Designing a nanobody against thioredoxin

A tryptophan in a loop is the most distinctive residue at this site on thioredoxin, a small redox protein. The binder is a nanobody, and each chain is numbered sequentially rather than by an antibody scheme. All structures and outcomes here are computed predictions, untested in the laboratory.

Target: MAKVTLIHASWCTACPAARRFWKDLKSEYDFEYEEIDVETPEGQALIDKYGIVGVPTTIIDGEVAFTGLPKKADAISRIS

Starting nanobody: QVQLQESGGGLVEAGGSLRLSCLGSGLDFKRYLAGWFRQAPGKEREFVASIIIRGGLTNYADSVKGRFTISRDNAKNTVYLQMSSLKPEDTAVYYCAGQGEYSGVVWGQGTQVTVSS

In silico complex, binder last:
Amino acid sequence: MAKVTLIHASWCTACPAARRFWKDLKSEYDFEYEEIDVETPEGQALIDKYGIVGVPTTIIDGEVAFTGLPKKADAISRIS
Amino acid sequence: QVQLQESGGGLVEAGGSLRLSCLGSGLDFKRYLAGWFRQAPGKEREFVASIIIRGGLTNYADSVKGRFTISRDNAKNTVYLQMSSLKPEDTAVYYCAGQGEYSGVVWGQGTQVTVSS
């Protein structure tokens, strides 16, 4: 079972769409899902750990999988 | 729309130094994440350095730690990569990256760095 972490921010114009995308996909597929705000200490630790330079960024199973809004087919491939 | 323009690349002898600049257009550059990546011929683009502008945290790829320093000048909307103790292995096109308004990450066009032995 894949673990999907979406890093987002309140000032991020594309982040609402990315959050909706993953929540919709969660209704169809079985994976662990969490959202982490970039401005929290937890979010800043992830940015430091993964060298993130933009949001939204999606981490799957400890690797940066997507920057920006994923294509559905690519997202399904990564969580399968 | 945020746009990024790199400058400062060129030819330098091994052991030498260069400073790359990344000029951002758009007011939001001051609030965002920024970083540098590089791509050598025939290789995948790799992470070099990042700066979390809020809080000022930096991170570096192991291959450049102690030799490269990322920094920012808020007044100029510019992020820098100071490179020293350069090696032929550092030869690559260097890309600035930063927070895009809509796409997550915005890339610059790249600047060539060539380190001769």
């Amino acid at each position: 079972m894949a673990k999907v972490t979406l890093i987002h921010a309140s000032w991020c114009t594309a982040c609402p769409a990315a959050r909706r995308f993953w929540k919709d996909l969660k209704s169809e597929y079985d994976f662990e899902y969490e959202e982490i705000d970039v401005e929290t200490p937890e979010g800043q630790a992830l940015i430091d750990k993964y060298g993130i330079v933009g949001v939204p960024t999606t981490i799957i199973d400890g690797e940066v999988a997507f920057t920006g809004l994923p294509k559905k087919a690519d997202a399904i491939s990564r969580i399968s | 729309q945020v746009q990024l323009q790199e400058s400062g690349g060129g030819l330098v002898e091994a052991g030498g130094s260069l400073r790359l600049s990344c000029l951002g257009s758009g007011l939001d550059f001051k609030r965002y994440l920024a970083g540098w990546f590089r791509q050598a011929p025939g290789k995948e683009r790799e992470f070099v350095a990042s700066i979390i502008i809020r809080g000022g945290l930096t991170n570096y790829a192991d291959s450049v730690k102690g030799r490269f320093t990322i920094s920012r000048d808020n007044a100029k909307n510019t992020v820098y990569l100071q490179m020293s103790s350069l090696k032929p292995e550092d030869t690559a096109v260097y890309y600035c990256a930063g927070q895009g308004e809509y796409s997550g990450v915005v890339w610059g066009q790249g600047t060539q760095v060539t380190v001769s032995s």

Problem. In the binder's CDR1, Gly35 grazes target Val53. What does G35K do?

Solution. The design ranks lower than the start and is dropped. It has no reliable modelled pose, but a long, charged lysine may fit poorly beside the hydrophobic valine.

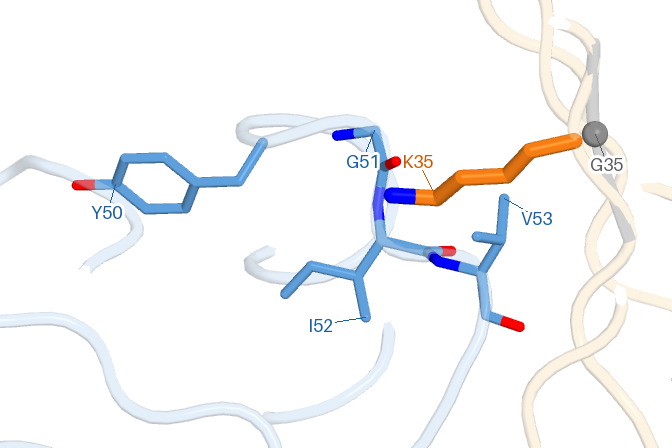
G35K laid onto the earlier pose near target Ile52 and Val53, with the old side chain gray, the new one orange and target residues blue. These views use one predicted model apiece and draw its polar contacts as dashes; the text follows the consensus of the predictions, so the two can differ.

Problem. CDR3 Glu101 lightly touches target Thr13 and Ala14. How does E101N fare?

Solution. The ranking is essentially unchanged, so the starting design stays. Asn101 brushes only Ala14, and binder Tyr102 loses its packing on Thr13. The charge seems to matter little.

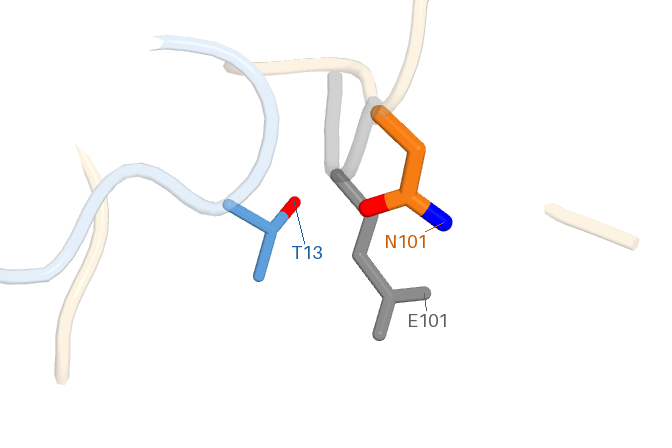
E101N beside target Thr13.

Problem. CDR2 Asn59 rests against target Asp48 and hydrogen-bonds to its backbone. What follows from N59V?

Solution. The predicted effect is positive, making this the best design so far. Val59 gives up the hydrogen bond but lies against Gln44, Ile47 and Asp48 on a target helix. Binder Phe37 and Phe47 gain contacts, while some with target Trp11 and Thr13 disappear. Broader nonpolar packing probably outweighs the losses.

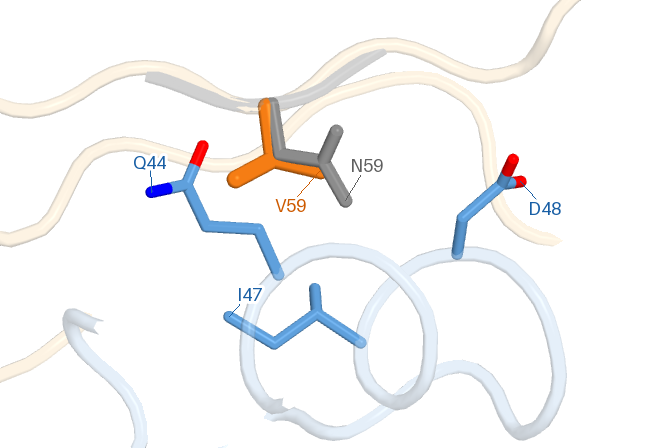
N59V with target Gln44, Ile47 and Asp48, the old binder laid onto the new pose.

Problem. In CDR2, Ile52 now contacts target Trp11, Val38, Glu39 and Ile47, and Arg54 leans on Trp11. What happens with I52V and R54K?

Solution. The pair is predicted to bind worse and is discarded. No dependable pose emerges. Smaller side chains may cover Trp11 less well, though neither substitution can be singled out.

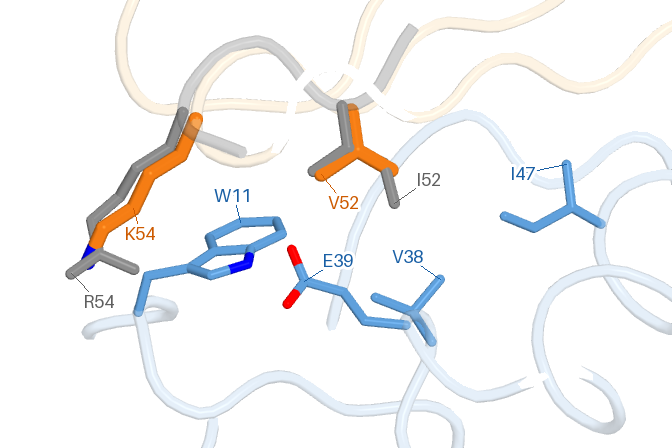
I52V and R54K with target Trp11, Val38, Glu39 and Ile47.

Problem. CDR2 Ser50 just reaches target Ile47, while binder Leu57 lies against target Glu39. How do S50F and L57Y rank?

Solution. They rank far lower, and neither is kept. The placement is uncertain, but the aromatic rings may crowd the interface.

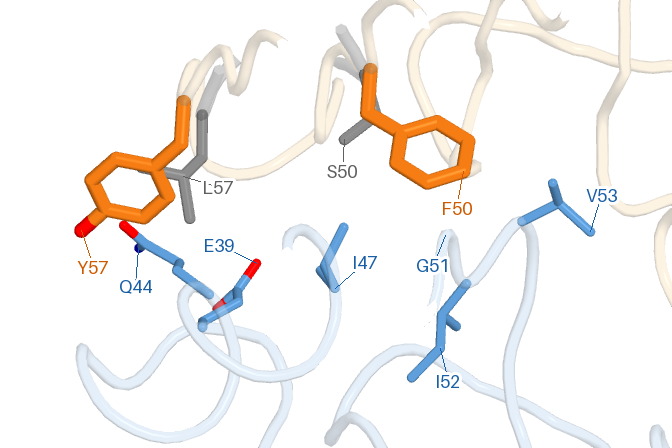
S50F and L57Y near target Glu39, Gln44 and Ile47.

Problem. R54E reverses the charge of binder Arg54, which rests on target Trp11. What is the effect?

Solution. The predicted effect is neutral, and arginine stays. Glu54 also lies on Trp11, suggesting that contact with the ring matters more than charge.

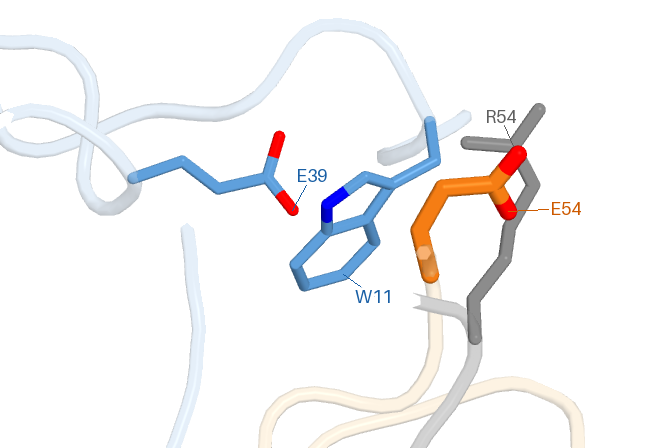
R54E with target Trp11 and Glu39.

Problem. Binder Leu57 contacts target Glu39, and CDR3 Gln99 sits against target Gly54. What do L57K and Q99S do?

Solution. This design ranks lower and is set aside, with no trustworthy pose. Lysine could in principle pair with Glu39, but lost packing at either position may cost more.

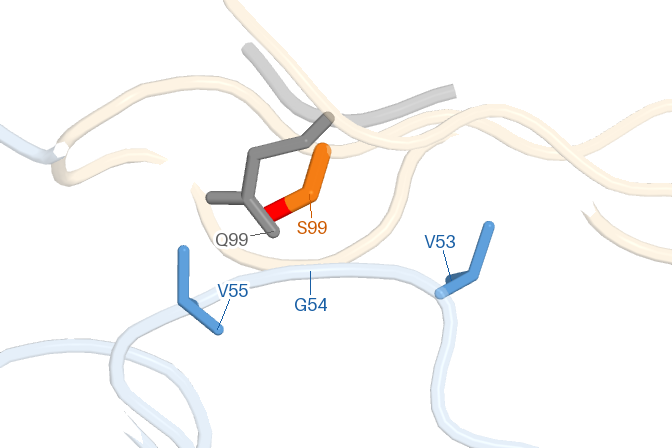
Q99S beside target Val53, Gly54 and Val55.

Problem. In CDR3, Gln99 meets target Gly54 and Val105 meets target Val53. How do Q99K and V105L fare?

Solution. Predicted binding is far worse, so both are dropped. The binding geometry is unresolved; a buried charge or leucine's extra bulk could be responsible.

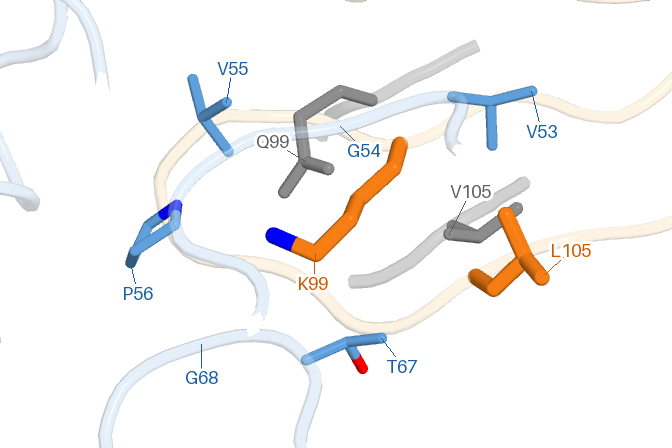
Q99K and V105L near target Val53, Gly54, Val55 and Thr67.

Problem. CDR1 Leu33 covers target Val53 and Gly54, and binder Gln99 shares that glycine. What comes of L33V with Q99F?

Solution. The predicted effect is strongly negative, and the pair is rejected. Without a credible pose, one can only suspect that valine is too short or phenylalanine too large.

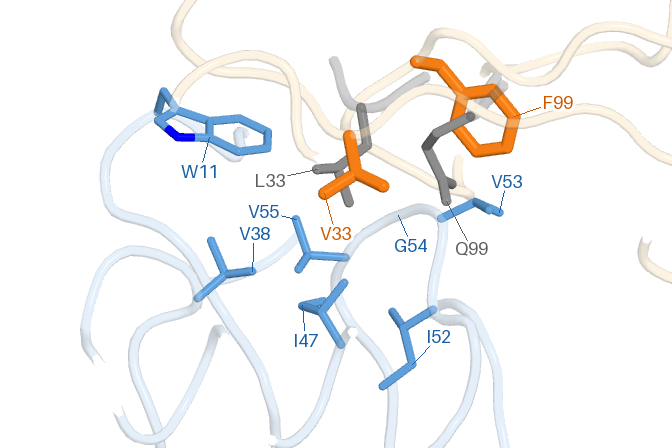
L33V and Q99F near target Trp11, Val53, Gly54 and Val55.

Problem. Binder Leu33 still rests on target Val53 and Gly54. What does L33M do?

Solution. It ranks far higher and becomes the best design so far. Met33 keeps both contacts and adds target Trp11 and Ile47. Its longer, flexible side chain probably suits the hydrophobic space between them.

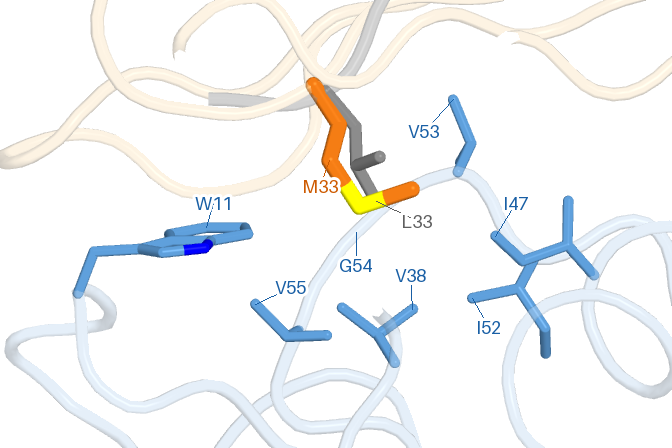
L33M among target Trp11, Ile47, Val53 and Gly54.

Problem. CDR3 Gly98 skims target Val53, while neighbouring Gln99 contacts target Gly54 and now hydrogen-bonds to the backbone of Val55. What about G98P with Q99A?

Solution. The design is predicted to bind far worse and is abandoned. Its pose is uncertain, but alanine cannot make that side-chain hydrogen bond, and proline may distort the loop.

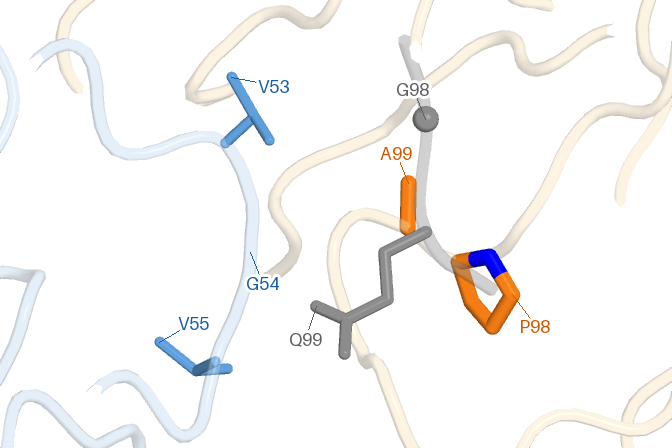
G98P and Q99A beside target Val53, Gly54 and Val55.

Problem. Binder Ser50 makes slight contact with the target's Ile47 and Ile52. How does S50R rank?

Solution. Far lower, so serine stays. No convincing pose is found. As with phenylalanine earlier, there is probably too little room, and arginine also brings charge to a nonpolar patch.

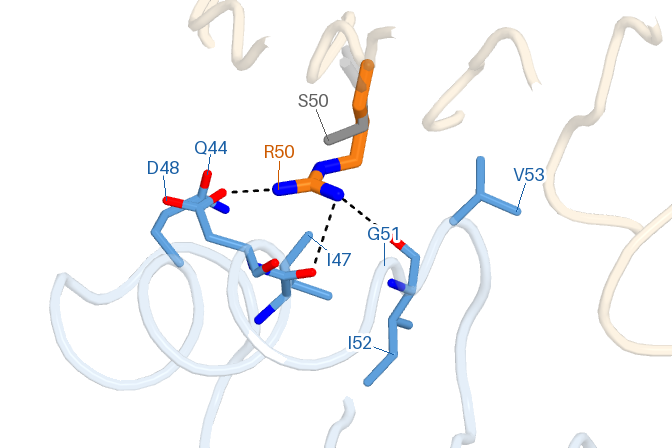
S50R near target Ile47, Asp48 and Ile52.

Problem. CDR1 Arg31 grazes target Trp11, and CDR3 Ala97 sits on target Val53. What results from R31Y and A97Q?

Solution. The predicted effect is negative, and neither is retained. Tyr31 has no consistent target contact, while Gln97 still meets Val53. Binder Phe47 loses its packing on target Asp48, as does binder Ile52 on Trp11, perhaps because the nanobody shifts.

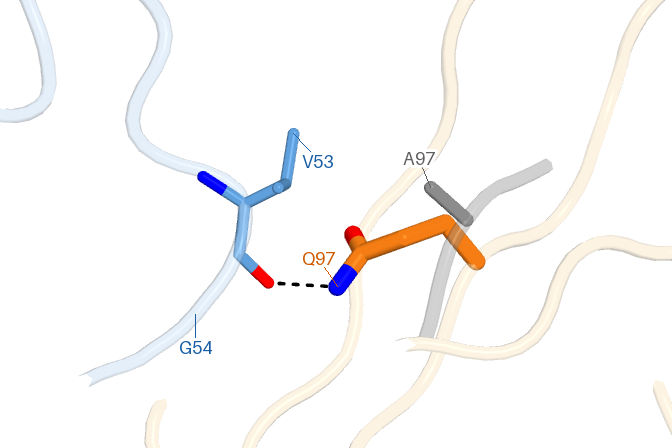
A97Q with target Val53 and Gly54.

Problem. Binder Arg31 lies at the edge of target Trp11. What does R31E do alone?

Solution. It ranks lower and is not kept. Glu31 touches Trp11 just as lightly, so the contacts do not explain the result.

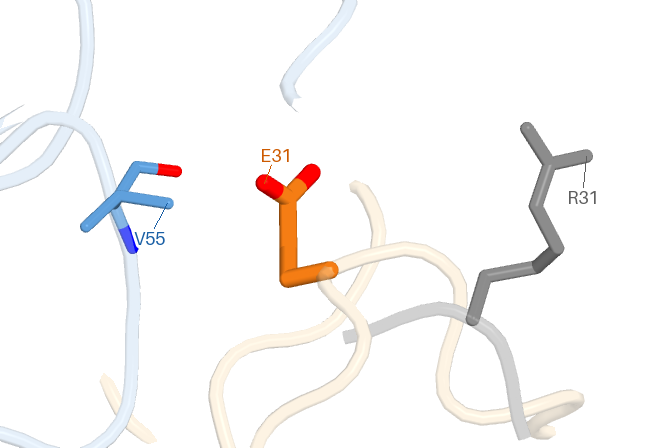
R31E with target Val55, the old binder laid onto the new pose.

Problem. Binder Arg31 brushes target Trp11, and binder Ser50 brushes target Ile47 and Ile52. How do R31L and S50A fare?

Solution. Together they are predicted to bind better, and both carry forward. Leu31 makes no lasting target contact, Ala50 keeps the same light touches, and binder Ala97 loses its packing on target Val53. The contacts offer no clear explanation. Alanine may suit the isoleucines better than a hydroxyl does, but either substitution could be responsible.

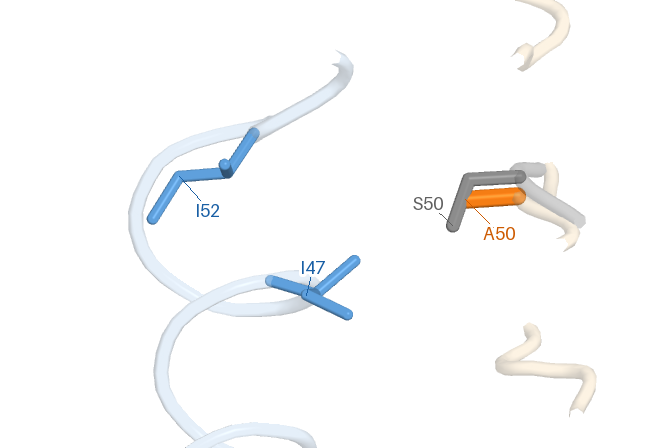
S50A beside target Ile47 and Ile52.

Problem. CDR1 Tyr32 and CDR2 Arg54 both lie against target Trp11. What follows from Y32Q and R54L?

Solution. The pair ranks higher and is kept. Both new residues still contact Trp11, and Gln32 adds a hydrogen bond to its backbone. Binder Glu101 now hydrogen-bonds to target Thr13 through its side chain instead of its backbone. The added bond and leucine's nonpolar surface may both help, though their effects are not separated.

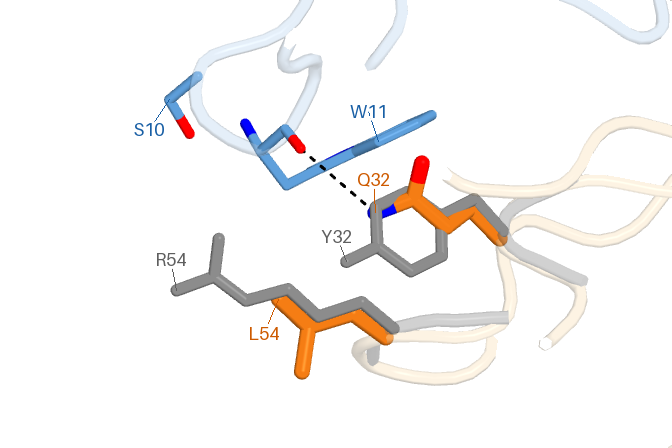
Y32Q and R54L with target Ser10 and Trp11.

This design is the best overall. It carries R31L, Y32Q, L33M, S50A, R54L and N59V, ranks far higher than the start, and has a confidently predicted interface.

Final nanobody: QVQLQESGGGLVEAGGSLRLSCLGSGLDFKLQMAGWFRQAPGKEREFVAAIIILGGLTVYADSVKGRFTISRDNAKNTVYLQMSSLKPEDTAVYYCAGQGEYSGVVWGQGTQVTVSS

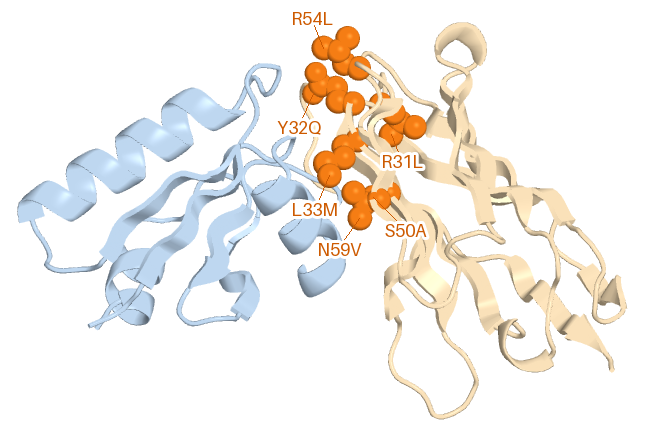
The final complex, with the target pale blue, the binder pale orange and side chains that differ from the start as orange spheres.

The predictions favor a largely hydrophobic binder surface. The clearest evidence supports a flexible methionine at 33, spanning target Trp11, Ile47 and the loop around Val53, and a compact valine at 59 against the helix. Framework Phe37 and Phe47, with binder Ile52, Leu57 and Val105, extend the packing.

Target Trp11 accepts varied side chains at binder position 54, with leucine favored in combination with Gln32. Binder Gln32 and Gln99 supply hydrogen bonds to the target backbone. Every design replacing Gln99 ranks lower, although each also carries another substitution. The predictions further favor keeping binder positions 35 and 50 small, avoiding long, charged side chains there, and avoiding glutamate at 31.